Q: A methionine on a strand of the target, met by two leucines and a phenylalanine from the binder, marks out this site. The target is a secreted protein, possibly just one domain of it, and the binder is an 81-residue miniprotein.

Target sequence: MTMDEASMVGLMGRVTGAVGPGLVGEVIVRVRGGAEHFLAYPASAKDRIAPGTLVMVMEYLPPRTVYVSAAYDS

Starting binder: SKKATREFLKAFLKKERQAKNPKPVTIRAKSKEEAKEKQRKNLKKLGFTDEEIERFLEIQFAEGKVADENVEIEAVGAEEQ

In silico complex, binder last:
């Protein structure tokens, strides 16, 4: 079964490796109650997102890359 | 369309970040329906309109995204005790 953008977009996750310009970040995303790791880029190119921040998946690039935006400013 | 969904979510996140005292919360419920209702109430507290809420819930609770039972969802809440 292939995951697609509709399956991933809108899911919430937490940053585990800093996300930002020039960085290849990492997030954990809850998918059907499980936790999976994804490579993460900022959905807005200038955003920097610290580890621990709650994020939303804005775009999915298979097989394991997401573009995320912070869900709140901490 | 996917462009429309992405634009909606961008605007949604912007409004969510501008809500009064946004904080991360965990929504816990025995069923998907209960979790959806709790999230609806949460989003009303954040200042979203009913139309915005229903559209977001449709995306968030779309088939296959949330467990049917013993649901835990991380979200942004307005204010917690």
């Amino acid at each position: 079964m292939t995951m697609d953008e509709a399956s991933m977009v809108g899911l919430m996750g937490r940053v585990t490796g800093a996300v930002g310009p020039g960085l290849v970040g990492e997030v954990i995303v809850r998918v059907r109650g499980g936790a999976e790791h994804f490579l993460a880029y900022p959905a807005s190119a200038k955003d920097r997102i610290a580890p621990g921040t709650l994020v939303m998946v804005m775009e999915y690039l298979p097989p394991r890359t997401v573009y995320v935006s912070a869900a709140y400013d901490s | 369309s996917k462009k429309a969904t992405r634009e909606f979510l961008k605007a949604f996140l912007k409004k969510e970040r501008q809500a009064k005292n946004p904080k991360p919360v965990t929504i816990r419920a025995k069923s998907k329906e209960e979790a959806k209702e709790k999230q609806r109430k949460n989003l009303k507290k954040l200042g979203f309109t009913d139309e915005e809420i229903e559209r977001f819930l449709e995306i968030q609770f779309a088939e296959g995204k949330v467990a049917d039972e013993n649901v835990e969802i991380e979200a942004v809440g307005a204010e917690e005790q």

How do they fit together?

A: The binder's first helix lies across target Met56 and Met58, its loop residue Lys65 hydrogen bonds to the target backbone, and its Glu72 and Glu74 pair with target Arg30 and Arg14. Every structure and every effect on binding here comes from computation, not from measurement.

Q: The first step is K2R+R17K+P24A. Binder Lys2 grazes target Glu5, Arg17 hydrogen bonds to the backbone of target Ala70, and both Arg17 and Pro24 touch target Tyr72. What happens?

A: Predicted binding is essentially unchanged, so the start remains the working design. Arg2 gains a salt bridge to target Glu5 and Ala24 reaches target Leu54, but Lys17 lacks the hydrogen bond. Gains and losses may cancel.

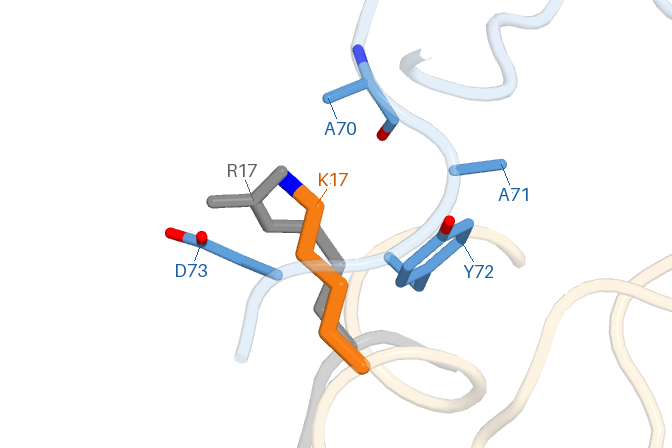
R17K beside target Ala70 and Tyr72, with the old side chain gray, the new one orange and target residues blue. Each close-up shows one of several predicted models, with close polar atoms joined by dashes; the discussion ignores those that don't recur across predictions.

Q: What about E16I+R17K+E74D? Glu16 brushes target Ala71, Arg17 meets target Ala70 and Tyr72, and Glu74 contacts target Arg14 and Leu54.

A: Predicted binding is stronger, and this becomes the working design. Asp74 forms a salt bridge with target Arg30 and touches target Met12, Lys17 keeps the backbone hydrogen bond, and Ile16 makes only light contact. The shorter acid may fit better, though the three substitutions share the credit.

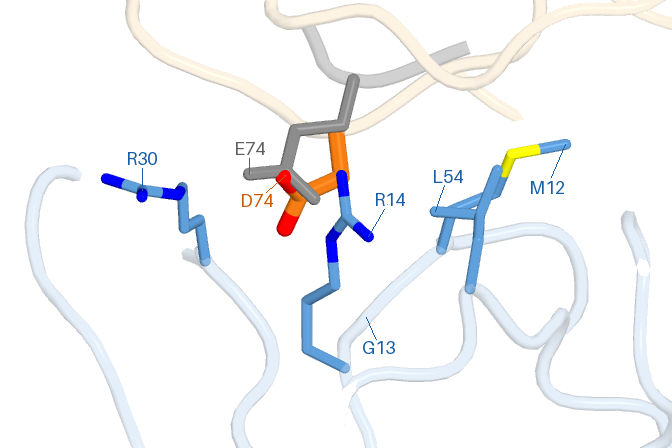
E74D among target Met12, Arg14, Arg30 and Leu54.

Q: Ile16 now skims target Met12 and Ala71, and Pro22 rests on target Tyr72. How does I16R+P22A fare?

A: It is predicted to bind far more weakly. Arg16 hydrogen bonds to the backbone of target Ala71, but Ala22 leaves Tyr72, and binder Lys65 loses a backbone bond to target Arg32. Proline's ring may supply both contact and stiffness.

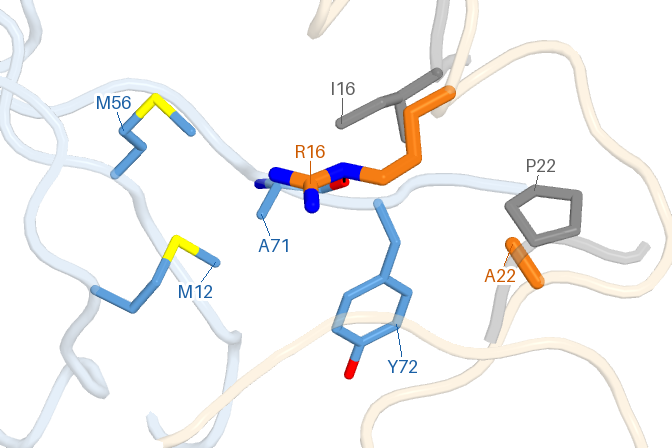
I16R+P22A near target Met12, Ala71 and Tyr72.

Q: R6Y replaces an arginine that forms a salt bridge with target Glu59. What follows?

A: The design is predicted to bind more tightly, and Tyr6 is carried forward. It lies against target Met58 and Glu59. A broad ring covering the methionine probably offers more than an exposed charge pair, for which water competes.

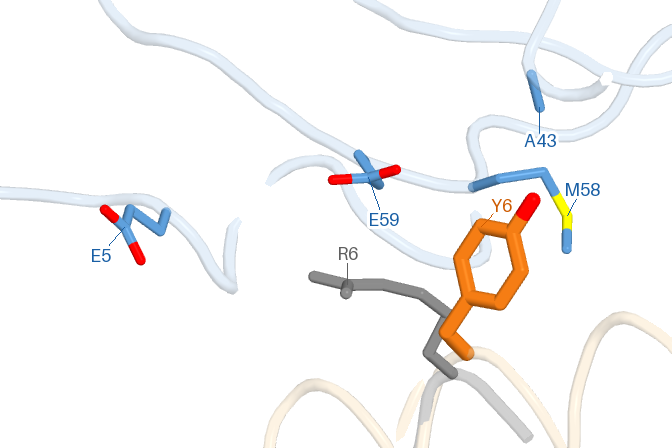
R6Y beside target Met58 and Glu59.

Q: And Y6F+L9M? Tyr6 covers target Met58 and Glu59, while Leu9 sits against target Met56 and Met58.

A: Predicted binding is much weaker. Both new side chains keep the same partners, so the contacts do not explain it. The missing hydroxyl or methionine's greater flexibility could matter.

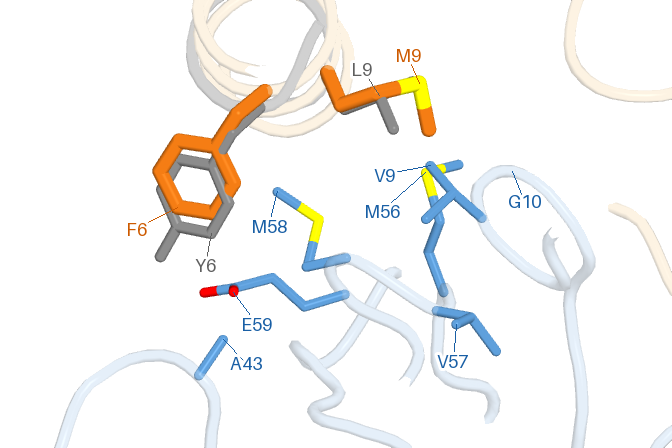
Y6F+L9M facing target Met56, Met58 and Glu59.

Q: In P24A+E63P, Pro24 touches target Leu54 and Tyr72, while Glu63, in a binder loop, has no lasting partner. What is the result?

A: The pair is predicted to boost binding and joins the working design. Ala24 keeps both contacts, Pro63 stays off the target, and binder Lys2 picks up target Met1. Proline may steady the loop leading to Lys65, but its effect is not isolated.

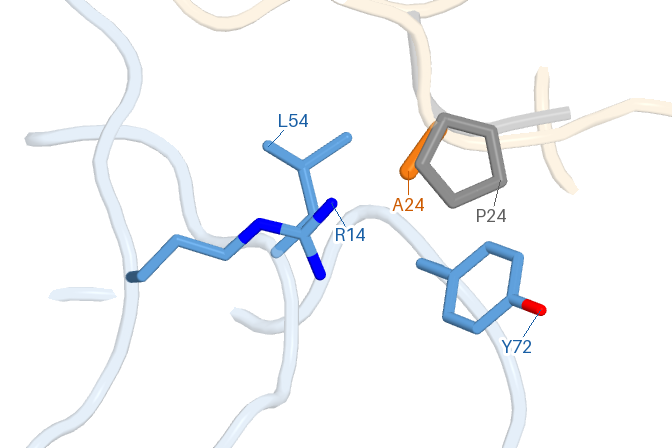
P24A beside target Leu54 and Tyr72.

Q: What does Y6K+I59M+K65Y do? Tyr6 lies on target Met58 and Glu59, Ile59 grazes target Val9 and Gly10, and Lys65 hydrogen bonds to the backbone of target Ala6 and Val9.

A: It is predicted to diminish binding. Lys6 pairs with Glu59 but leaves Met58, and Met59 remains peripheral. Tyr65 finds a hydrogen bond to target Tyr60 while giving up those to Ala6 and Val9, whose carbonyls probably suit lysine's charged tip better.

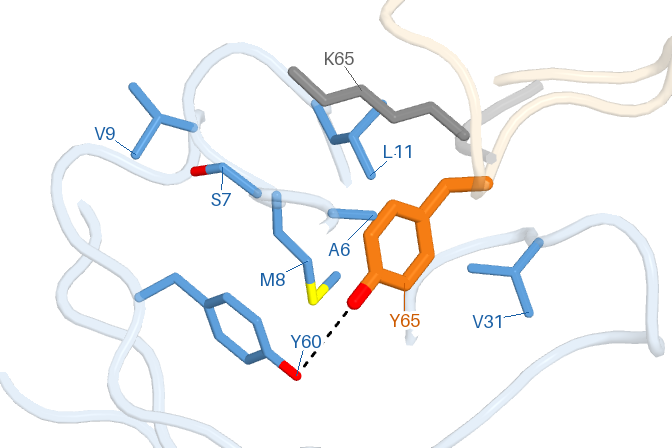
K65Y among target Ala6, Val9, Leu11 and Tyr60.

Q: Lys17 bonds to target Ala70, Glu72 pairs with target Arg30, and Ala75 brushes target Met12 and Leu54. What comes of K17Y+E72N+A75I?

A: Predicted binding is weaker. Tyr17 keeps the hydrogen bond and adds target Tyr72, and Ile75 still makes little contact. Neutral Asn72 cannot form the salt bridge, a plausible cost.

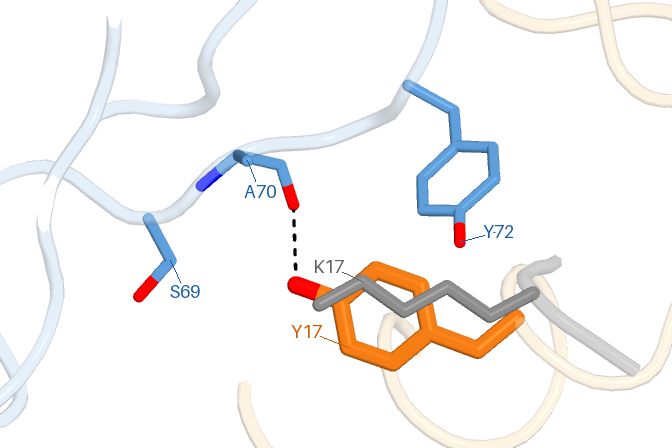
K17Y near target Ala70 and Tyr72.

Q: How about Y6F+V66I+E72L? Tyr6 meets target Met58 and Glu59, Val66 just reaches target Leu11, and Glu72 has its bridge to target Arg30.

A: This design is predicted to bind more weakly. Phe6 keeps its neighbours and Ile66 settles against Leu11, but Leu72 meets Arg30 without a countercharge. The lost acid, the lost hydroxyl or both may be responsible.

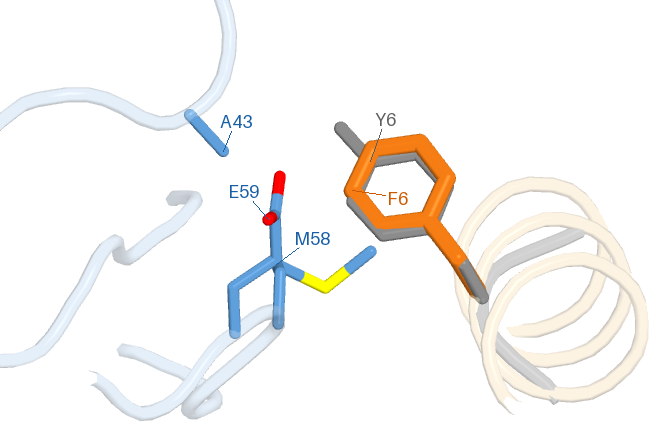
Y6F beside target Met58 and Glu59.

Q: G64D changes a loop glycine in faint contact with target Val31 and Arg32. Which way does it go?

A: Toward weaker predicted binding. The backbone of Asp64 hydrogen bonds to Arg32, but binder Asp74 loses a salt bridge to target Arg14 that the working design has by now. Glycine may permit a loop shape that aspartate strains.

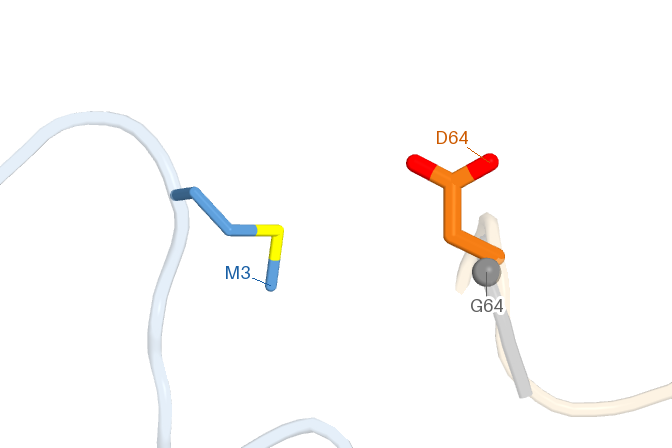
G64D with target Met3.

Q: Lys2 touches target Met1, Lys17 bonds to target Ala70, and Val76 rests on target Met12. What does K2I+K17L+V76R bring?

A: A large drop in predicted binding. Arg76 reaches target Tyr72 and the backbone of target Ala71 in place of Met12, Ile2 disengages, and Leu17 loses the hydrogen bond. The new contacts apparently cannot repay those losses.

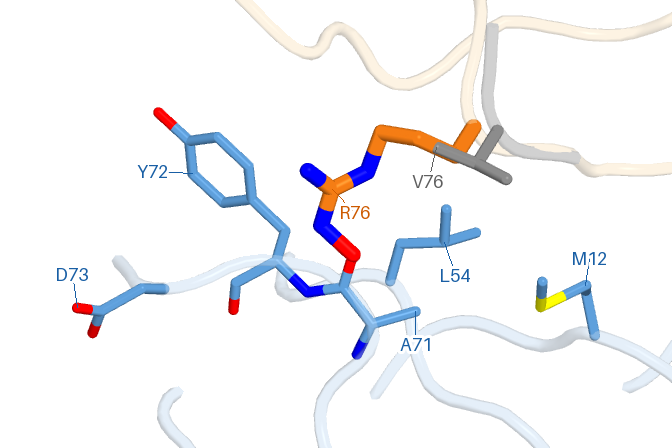
V76R near target Met12, Ala71 and Tyr72.

Q: And L9S+E72D+D74Y? Leu9 spans target Met56 and Met58, Glu72 pairs with target Arg30, and Asp74 with both target Arg14 and Arg30.

A: Predicted binding is far weaker. Asp72 retains its salt bridge, but Ser9 no longer reaches Met56. Tyr74 spreads across the target surface and hydrogen bonds to Arg30, yet forfeits both charge pairs. Lost charge and lost nonpolar cover are both likely costs.

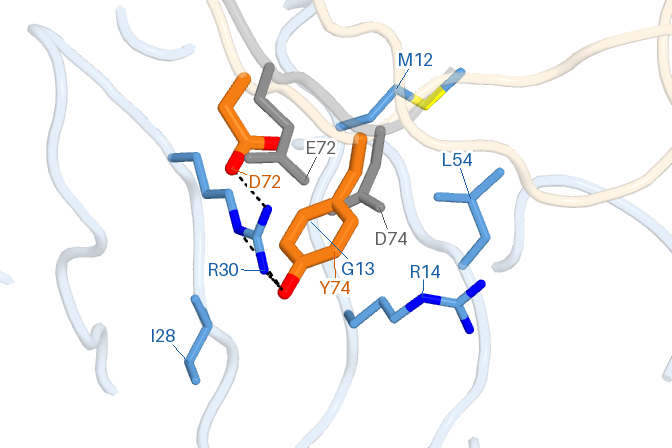
E72D+D74Y facing target Arg14, Ile28 and Arg30.

Q: D74E alone lengthens the acid that touches target Met12 and bridges those two arginines. What is the effect?

A: It is predicted to diminish binding. Glu74 keeps Met12 and Arg14 and adds target Leu54, but loses Arg30. With charge unchanged, length appears to matter, which supports a role for Asp74 in the earlier gain.

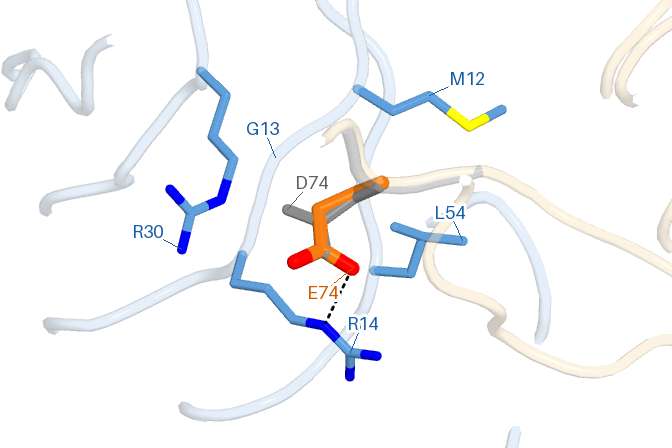
D74E among target Arg14, Arg30 and Leu54.

Q: Leu9 sits on target Met56 and Met58, Lys65 bonds to target Ala6, Val9 and Arg32, and Val76 meets target Met12. What about L9Y+K65R+V76E?

A: It is predicted to bind much more weakly. The modelled placement is too uncertain to describe new contacts, so the cause stays open.

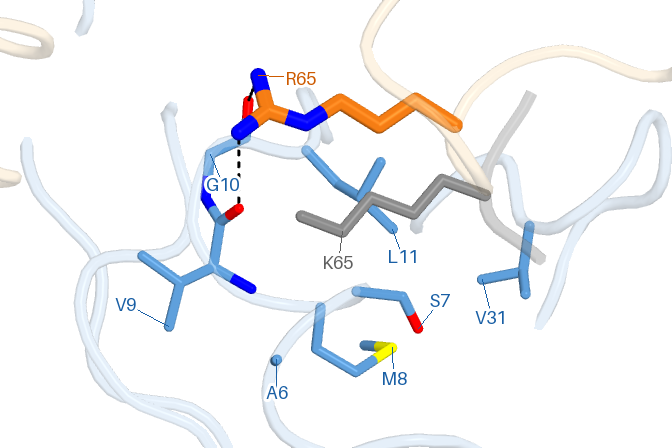
K65R with target Ala6, Val9 and Leu11.

Q: E72H+D74V replaces the acids paired with target Arg30 and Arg14. How does it compare?

A: Predicted binding is weaker. His72 still lies against Arg30 and Val74 touches target Leu54, but their salt bridges are gone, probably leaving this positive patch poorly matched.

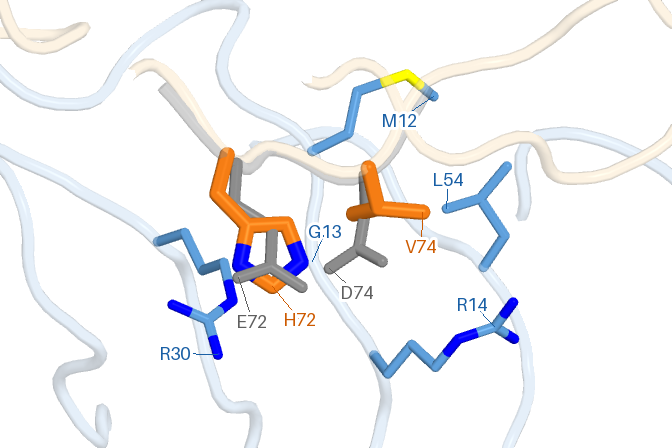
E72H+D74V near target Arg14, Arg30 and Leu54.

Q: What of K2A+Y6R+D74E? Lys2 contacts target Met1, Tyr6 covers target Met58 and Glu59, and Asp74 bridges the target arginines.

A: Together they are predicted to diminish binding sharply. Ala2 loses contact and Arg6 only skims its neighbours. Glu74 reaches both arginines here, so keeping those bridges is not enough, and losing the tyrosine ring likely contributes.

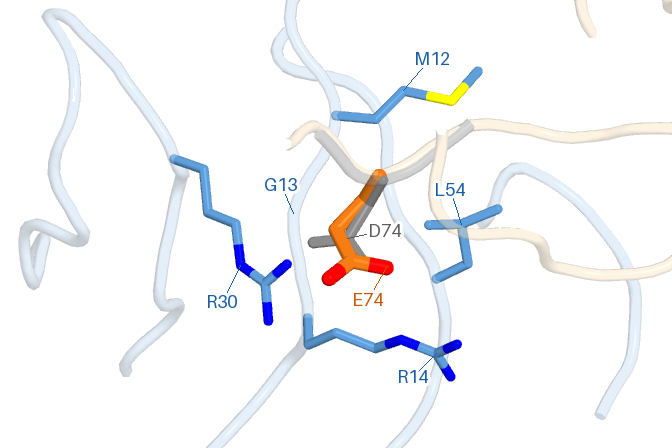
D74E beside target Met12, Arg14 and Arg30.

Q: Ile59 brushes target Val9 and Gly10, while Glu72 and Asp74 hold the target arginines. Where does I59V+E72Q+D74S lead?

A: To much weaker predicted binding. Val59 stays marginal, Gln72 touches target Arg30 and Ser74 touches target Met12, with no salt bridges. Binder Phe12 and Val76 also lose their methionine contacts. Polar but neutral side chains seem a poor replacement for the acids.

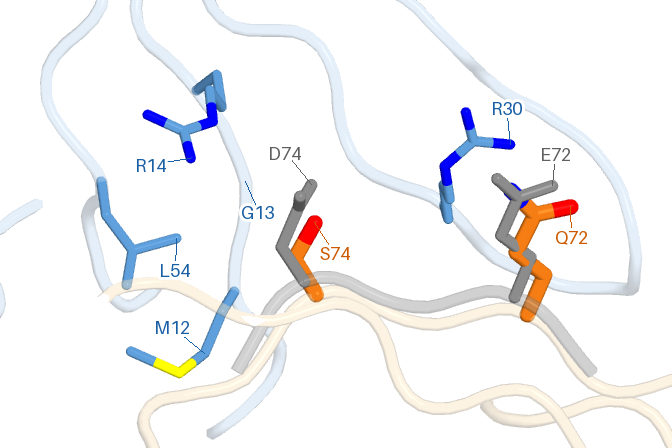
E72Q+D74S facing target Met12, Arg14 and Arg30.

Q: K2Y changes the lysine resting on target Met1. What happens there?

A: The variant is predicted to bind more weakly. Tyr2 leaves Met1 and only grazes target Glu5, so the ring apparently finds no surface to cover.

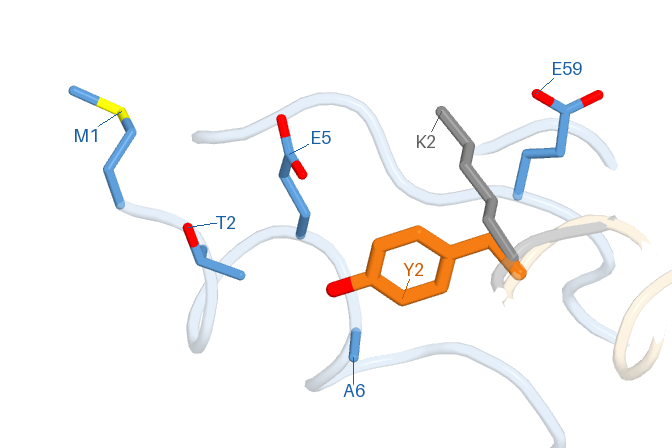
K2Y near target Met1 and Glu5.

Q: And K17L+I59V, where Lys17 bonds to the backbone of target Ala70 and Ile59 skims target Val9 and Gly10?

A: Predicted binding is weaker. Leu17 lies against target Ala71 and Tyr72, and Val59 against Val9. However, the Ala70 bond disappears, as does the one from binder Lys65 to target Ala6. Those losses may outweigh the added nonpolar contact.

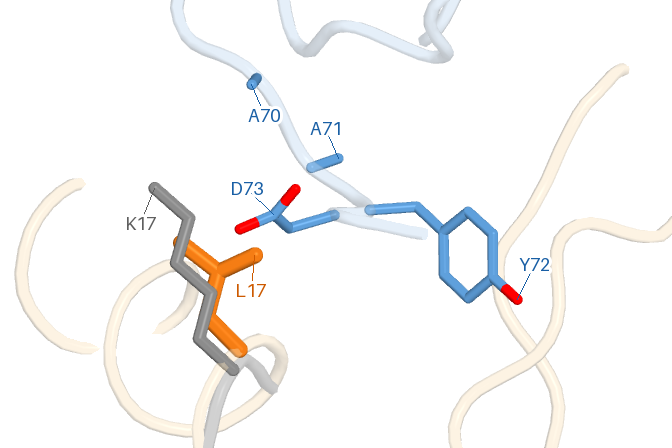
K17L beside target Ala70, Ala71 and Tyr72.

Q: Which design comes out best overall?

A: The one carrying R6Y+E16I+R17K+P24A+E63P+E74D. It is predicted to bind far more tightly than the start, with a confidently modelled interface.

Its sequence: SKKATYEFLKAFLKKIKQAKNPKAVTIRAKSKEEAKEKQRKNLKKLGFTDEEIERFLEIQFAPGKVADENVEIDAVGAEEQ

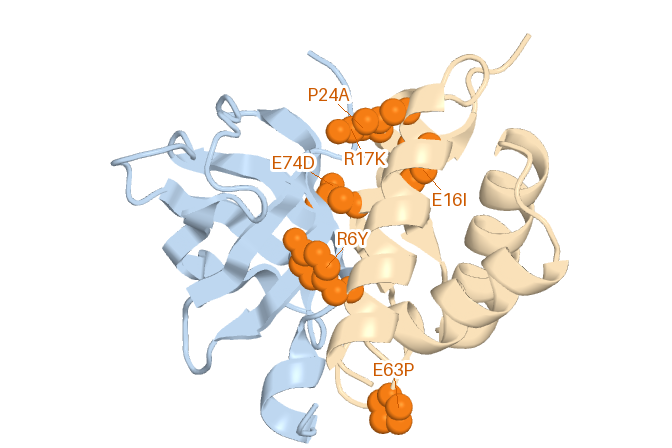
The final complex, with the target pale blue, the binder pale orange and side chains that differ from the start as orange spheres.

Q: What does this target want from a binder?

A: The predictions favor nonpolar cover for target Met56 and Met58, supplied by binder Tyr6, Leu9, Phe12, Leu13 and Phe56. They also favor acids facing target Arg14 and Arg30, namely Glu72 and Asp74. Single substitutions give the clearest preferences on the binder: tyrosine over arginine at 6, aspartate over glutamate at 74, glycine over aspartate at 64 and lysine over tyrosine at 2.

Combined substitutions suggest, less firmly, keeping Lys17 and Lys65 as hydrogen bond donors to the target backbone, Ala24 against target Leu54 and Tyr72, and Val76 on target Met12. The predictions disfavor designs that neutralize the acids, replace Leu9 or put leucine at 17, and extra contacts from a bulkier side chain are no assurance of a gain when a salt bridge or backbone hydrogen bond is given up.